Our target was a nicotinamidase-related amidase from Bacillaceae.

Target sequence: MSLNKDEPNLPNDIDKSALIFIDVINDFNFADGYELLQHAIPMAERLAKFKKIAKEQNIPVIYVNDHYGNWRYDFRTLVNHCMRNESLGKEVVQQLLPEHGDYHILKPQYSGFFYTPLDLLLDNLNVNKLILTGVSGNMCVQFTANDAYMRGYHLHTPSDAIASRHVEENNKALHLMEKVLKADISPLFYNTE

Starting minibinder: MDDDFDEELKKKAREQLAYNLANQFAEFLEEVKDMDEEDRIEEIDDFLDFMETMIEEFFEYNR

This is the structural model for those sequences.
């Protein structure tokens, strides 16, 4: 019988790891955004809990976020935009508000490495293992995982901290990241009892 | 807004994906060259699914 005790799945090499949030600053105001939101809400709850633990362990937290075509925005402006009353994603953003000491990188589209200084930041932080999380598992997360693999990073793509519009798409993406990109897909929180 | 800029950015992203997949294919051939037939077939199926998925999702994303 399980005792429902959640244990955090911390990396063995904490000092070389980073926690990356892909596209979590998001208003979900797009076609099929509501379906993604339903999966992103419980994901955000787990990410907020894990972020707290990661910061206590001095694991860098990096927001890598599409600016959604808003080339004039800085990150604070993007956060405020996604927190407005018209935003479907306000609940997700509220749980994952950037804090003092968090890093943030805006990306134009596709992969978190695509036309961004992410690799330079990771090098400066002496990081070689990415805990890659966020939305969507079958799109920007998978695109970013592919680039990270090609650049030689070790990948943790936790099954309970990545969301897609549909569970089947998410599970397929996780499976392929595990098999082809050699990613660890173990969850952020184990049920140890 | 400048549609030519957006189209050029999509072209660059497509080129990056193509470059990644080509290099992964070369690495894949090295990884499976000494596997027995049954294991190699399974690895080929997974790799082809990965390539198909990356391509399909890329075009859905950039529609």
């Amino acid at each position: 019988m399980s005792l429902n005790k959640d244990e955090p799945n911390l990396p063995n090499d904490i000092d070389k790891s980073a926690l990356i949030f892909i596209d979590v600053i998001n208003d979900f105001n797009f076609a099929d955004g509501y379906e993604l939101l339903q999966h992103a809400i419980p994901m955000a709850e787990r990410l907020a809990k894990f972020k707290k633990i990661a910061k206590e362990q001095n694991i860098p937290v990096i927001y890598v976020n599409d600016h959604y075509g808003n080339w004039r925005y800085d990150f604070r402006t993007l956060v405020n935009h996604c927190m407005r009353n018209e935003s479907l994603g306000k609940e997700v953003v509220q749980q994952l508000l950037p804090e003092h000491g968090d890093y943030h990188i805006l990306k134009p589209q596709y992969s978190g490495f695509f036309y961004t200084p992410l690799d330079l930041l990771l090098d400066n932080l002496n990081v070689n293992k990415l805990i890659l999380t966020g939305v969507s598992g079958n799109m920007c997360v998978q695109f970013t995982a592919n680039d990270a693999y090609m650049r030689g990073y070790h990948l943790h793509t936790p099954s309970d901290a990545i969301a897609s519009r549909h569970v089947e798409e998410n599970n397929k993406a996780l499976h392929l990241m595990e098999k082809v990109l050699k990613a660890d897909i173990s969850p952020l929180f184990y049920n140890t009892e | 807004m400048d549609d030519d800029f957006d189209e050029e950015l999509k072209k660059k992203a497509r080129e990056q994906l193509a470059y990644n997949l080509a290099n992964q294919f070369a690495e894949f051939l090295e990884e499976v060259k000494d596997m027995d037939e049954e294991d190699r077939i399974e690895e080929i199926d997974d790799f082809l699914d990965f390539m198909e998925t990356m391509i399909e999702e890329f075009f859905e994303y950039n529609r």

Every structure and every effect on binding described here came from computational prediction, with no laboratory test behind it.

## Mutant 1: L17I+D46P

For L17I+D46P, the interface was predicted to bind worse than in the starting design. I17 sat more snugly against target Y110, and P46 settled against target K179, but binder E60 lost its salt bridge to target R165. Proline cannot donate a backbone hydrogen bond, so it may have strained the second helix. We kept the starting design.

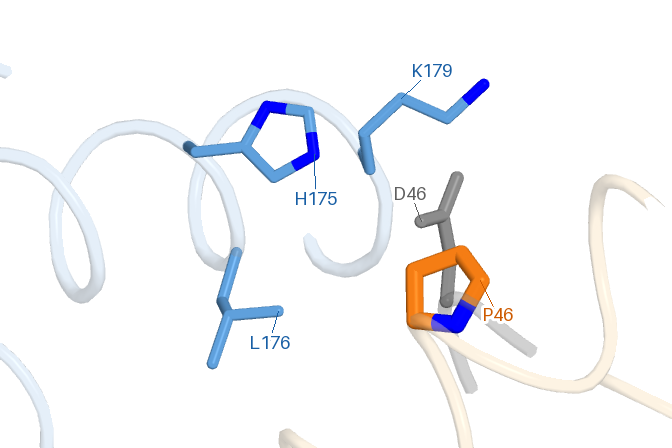
D46P beside target H175, L176 and K179, with the old side chain gray, the new one orange and target residues blue. Dashes in these pictures mark polar contacts in a single prediction; the text follows the consensus of the predictions, so the two can differ.

## Mutant 2: L9N+Q24E

L9N+Q24E was classed as strongly affinity-reducing in the prediction, and the binder could no longer be placed reliably. L9 had rested against target Q109, F114 and Y115, while Q24 had hydrogen-bonded to target N146 and touched M150. Either change could have put polarity or charge where it was unwelcome.

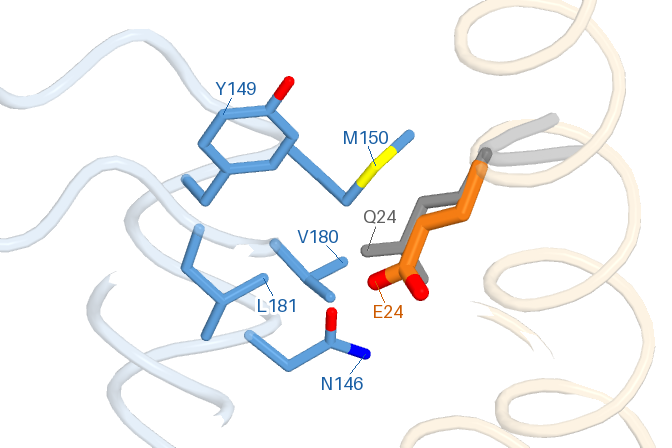
Q24E, laid onto the earlier pose, near target N146, Y149 and M150.

## Mutant 3: E57S+Y61M

Under E57S+Y61M, interaction with the target was predicted to be favoured. Both changes lay in the second helix. Serine removed a negative charge close to target E169 and hydrogen-bonded to the backbone of target N138. Methionine gave up the tyrosine's hydrogen bonds to target D66 and Y110 but kept nonpolar contact with Y110 and F143. Relief of charge repulsion plausibly helped, and this pair became the running best.

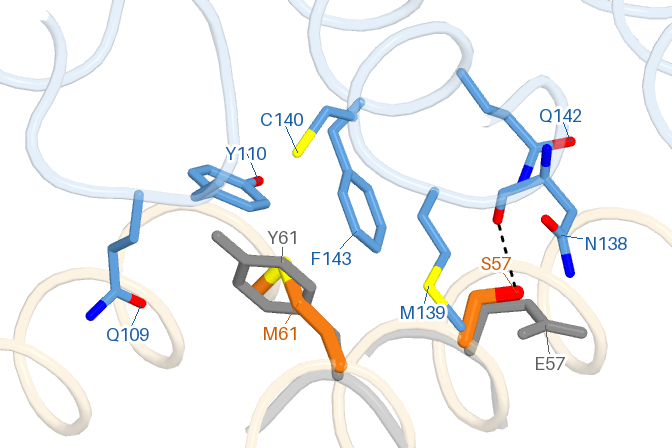
E57S+Y61M among target Y110, N138, M139 and F143.

## Mutant 4: S57M+M61V

With S57M+M61V in place, the target was modelled as engaged far worse than by the running best. M57 reached target M139 and F143 but lacked serine's hydrogen bond to N138. V61, apparently too short, lost hold of target Y110 and F143. We discarded both changes.

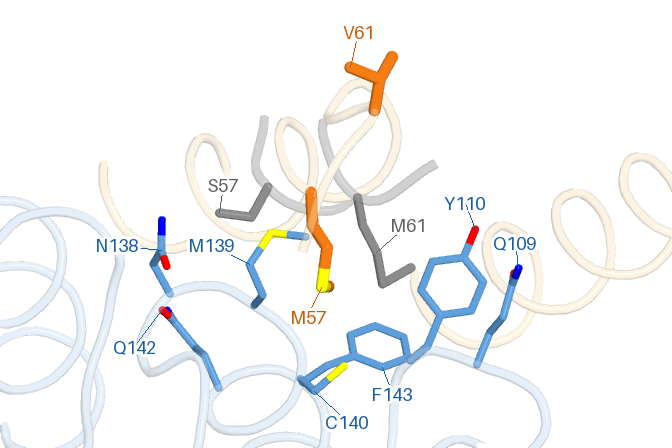
S57M+M61V near target Y110, N138, M139 and F143.

## Mutant 5: L9E+F50M

Against the target, L9E+F50M made for a much worse predicted binder, and the pose shifted. E9 traded leucine's packing against target Q109 and F114 for a backbone hydrogen bond to Q109. M50 kept target L176 and met H175, but left V180 and L181. Both helices had thus given up hydrophobic contacts, a likely cost.

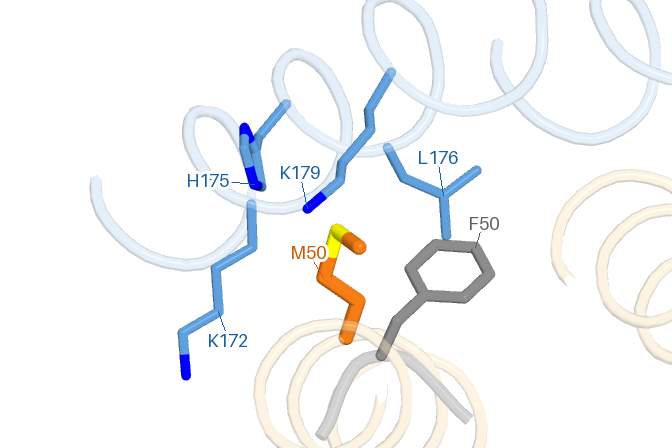
F50M near target H175 and L176, with the old binder laid onto the new pose.

## Mutant 6: E27I+N62L

For E27I+N62L, the interface was expected to bind about as before. Position 27 exchanged a hydrogen bond to target Y149 for nonpolar contact with M150, perhaps an even trade. N62 had only grazed target Q109, and leucine found no lasting partner. The running best stood.

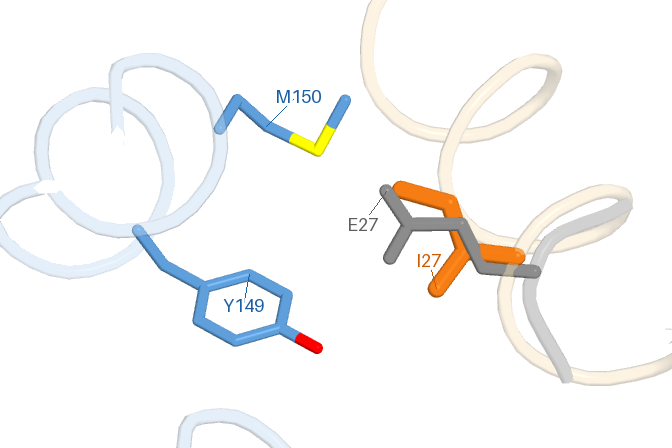
E27I beside target Y149 and M150.

## Mutant 7: F5R+L9K

F5R+L9K fell into the strongly affinity-reducing class in the model. Early in the first helix, F5 had leaned on target W71, and L9 on target Q109 and F114. Arginine lost steady contact and lysine merely brushed the surface, suggesting that this aromatic patch preferred nonpolar partners.

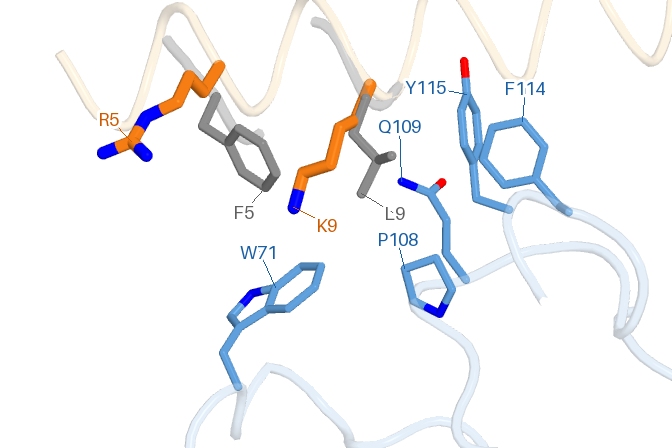
F5R+L9K facing target W71, Q109 and F114.

## Mutant 8: A13L+S57N

Under A13L+S57N, the predicted interaction was heavily disfavoured. L13 touched target Y110 and F114, as alanine had. N57 kept the bond to the backbone of target N138 and added one to Q142. Yet binder L17 came away from target Y110, and binder N20 from target M150. The larger side chains may have propped the surfaces apart.

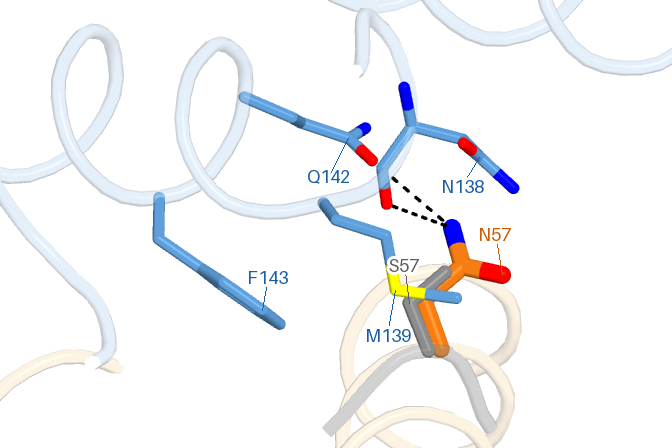
S57N among target N138, M139 and Q142.

## Mutant 9: E31M+D46F

With E31M+D46F in place, computed engagement was worse than by the running best. M31 could not keep glutamate's salt bridge to target K182. F46 firmed up a marginal contact with target H175, but its neighbour, binder F47, left target V180. Either loss might have contributed.

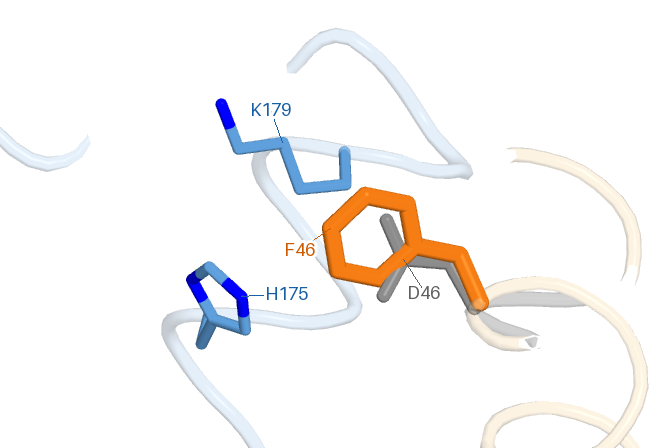
D46F beside target H175 and K179.

## Mutant 10: N23K+E31D

N23K+E31D made for an essentially unchanged binder in the prediction, and was not kept. K23 lay against target M150, as asparagine had. The shorter D31 lost the salt bridge to target K182, which suggested that this bridge was dispensable.

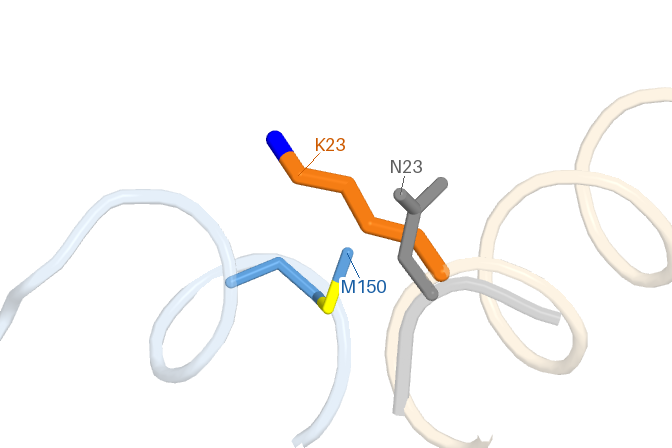
N23K next to target M150.

## Mutant 11: K10I+F50L

For K10I+F50L, modelled binding was about the same, so the running best stayed. Position 10 only skimmed target Q109 either way. L50 kept target L176 and gained H175 while releasing V180 and L181. New contacts from the first helix, including binder L17 with target F143, may have compensated.

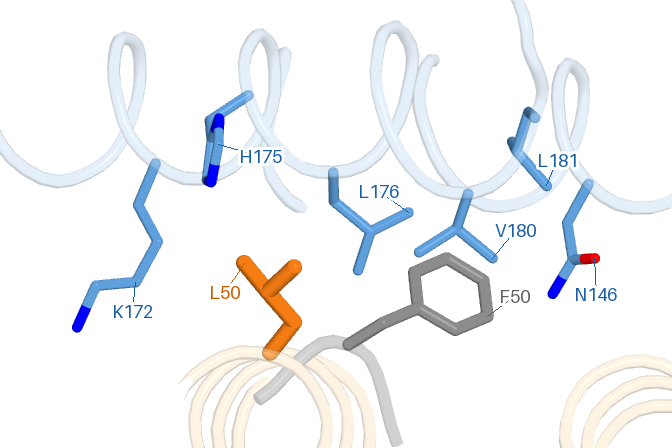
F50L among target H175, L176, V180 and L181.

## Mutant 12: N20A+Q24L

N20A+Q24L was classed as affinity-enhancing by the prediction. Midway along the first helix, N20 had hydrogen-bonded to target D147, and Q24 to target N146. Both bonds went. A20 made only glancing contact, but L24 nestled against target Y149, M150 and L181, and binder F50 gained target Q142 and N146. Burying nonpolar surface seemed to outweigh the lost bonds, and we carried both changes forward.

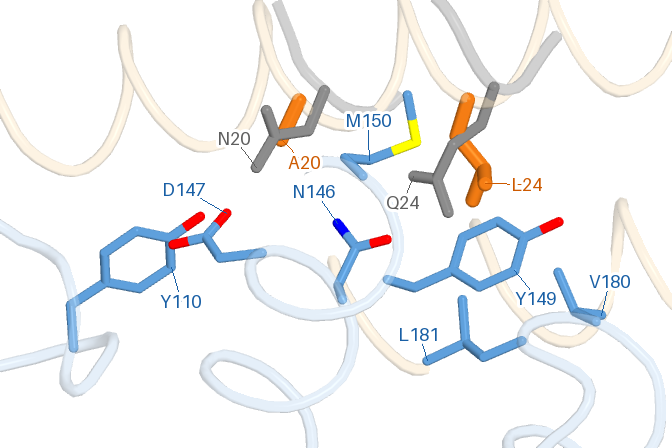
N20A+Q24L facing target N146, D147, Y149, M150 and L181.

## Mutant 13: Q16M+R63I

Under Q16M+R63I, the interaction was computed to be disfavoured. M16 retained glutamine's contacts with target Y110 and F114 and added F113. At the binder's tail, I63 removed a positive charge near target R165 and made no steady contact. Both looked helpful, so the contacts did not explain the decline.

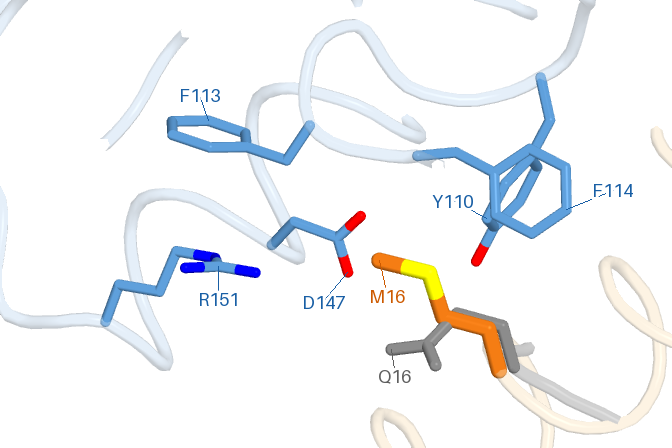
Q16M against target Y110, F113 and F114.

## Mutant 14: A20S+L21V

With A20S+L21V in place, the target was predicted to be held less well than by the running best. S20 skimmed target N146, D147 and M150, just as alanine had, while V21 lost leucine's faint contact with N146. Serine and valine both favour helices less than the residues they replaced, which may have mattered.

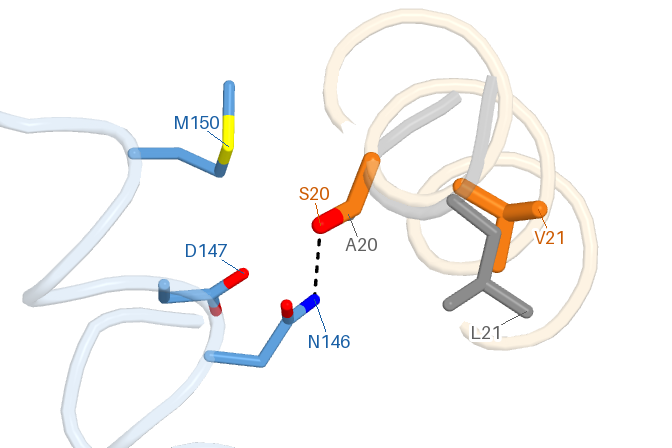
A20S+L21V near target N146, D147 and M150.

## Mutant 15: N23D+F50M

Against the target, N23D+F50M gave a far poorer predicted binder. Position 23 stayed at the fringe of target M150, now with a negative charge. M50 kept most of phenylalanine's partners but lost target N146, and the first helix loosened from target Y110 and F114. Since leucine had been tolerated at 50, methionine's flexibility was a likelier culprit than the missing ring, though D23 could also have been responsible.

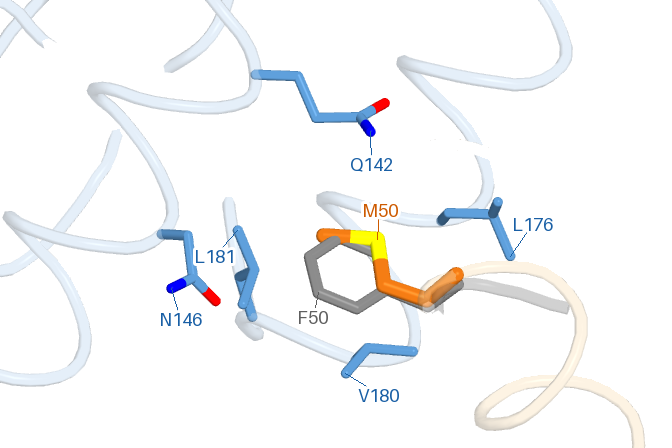
F50M among target Q142, N146, L176, V180 and L181.

## Mutant 16: A13S+L21A

For A13S+L21A, the interface was expected to bind far worse, and no dependable pose emerged. A13 had fitted against target Y110 and F114, where a hydroxyl might sit poorly. L21 had hardly reached target N146, so any cost of shortening it may have arisen within the binder's own fold.

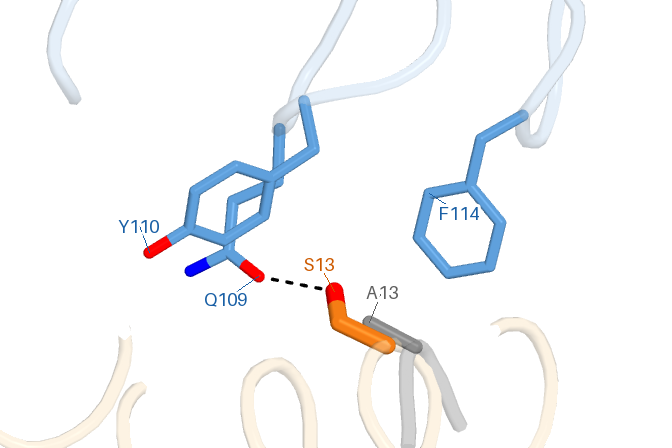
A13S beside target Q109, Y110 and F114.

## Mutant 17: Q16K+F58L

Q16K+F58L was predicted to be strongly affinity-reducing, and its placement on the target was uncertain. Q16 had lain against target Y110 and F114, and F58 against Y110 and F143. Adding a charge and removing a ring both plausibly disturbed the packing around Y110, but we could not separate their effects.

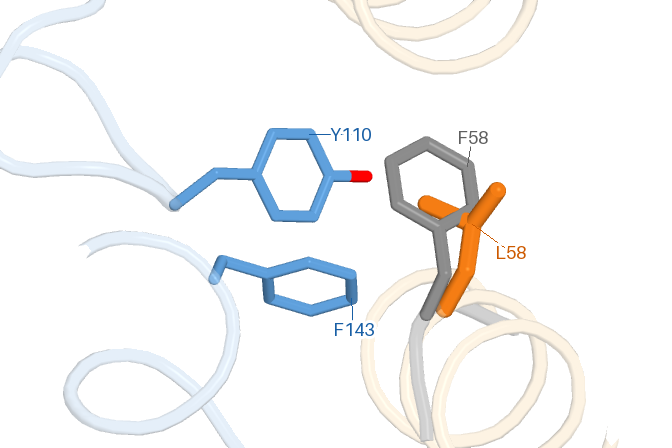
F58L next to target Y110 and F143.

## Mutant 18: E27K+F28I

Under E27K+F28I, the modelled interaction was favoured. K27 gave up glutamate's hydrogen bond to target Y149 but lay along both Y149 and M150, presumably using its long aliphatic stem. I28 lightly touched target V180, where F28 had made no steady contact. The salt bridge to target K182 passed from binder E31 to binder E43. These modest shifts did not single out a cause, and we kept both changes.

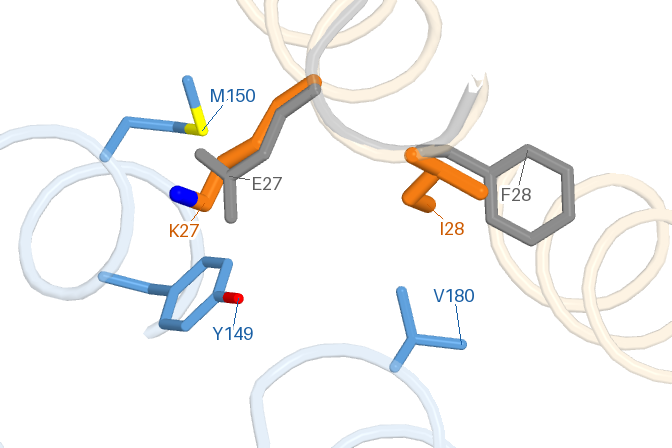
E27K+F28I near target Y149, M150 and V180.

## The resulting design

That mutant was the best overall. It carried N20A+Q24L+E27K+F28I+E57S+Y61M and was predicted, with a confident interface, to bind far better than the starting design.

Final sequence: MDDDFDEELKKKAREQLAYALANLFAKILEEVKDMDEEDRIEEIDDFLDFMETMIESFFEMNR

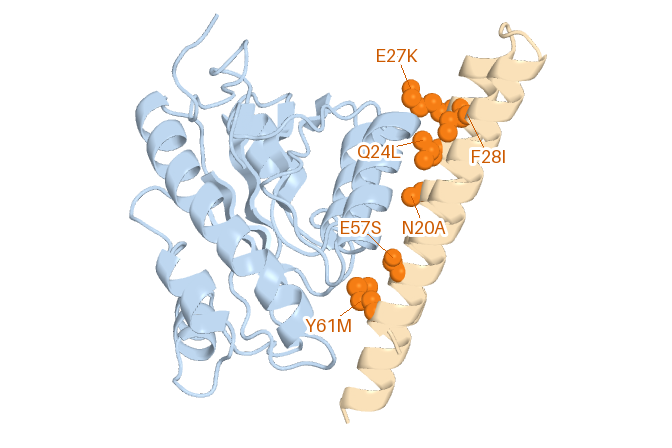
The final complex, with the target pale blue, the binder pale orange and side chains that differ from the start as orange spheres.

So what did this target want? Because changes always came in pairs, each preference remained an inference, but the predictions favoured a largely nonpolar face across both helices. At the target's W71, Y110 and F114, they favoured binder F5 and L9, a small alanine at 13 and glutamine at 16. Around target Y149, M150 and L181, they favoured leucine at 24, accompanied by A20, L21, K27 and I28.

On the second helix, F50 covered target L176, V180 and L181, with leucine tolerated there, while M54, F58 and M61 gathered around target F143. Position 57 did best as a small, uncharged hydrogen-bonding partner for the backbone of target N138. Binder E60 paired with target R165, whereas the salt bridge to target K182 appeared optional.

The predictions argued against polar or charged residues at 9, extra bulk or a hydroxyl at 13, side chains larger than serine at 57, shorter ones at 21, methionine at 50, valine at 61 and proline within the second helix. Above all, they favoured close nonpolar fit, even at the price of hydrogen bonds.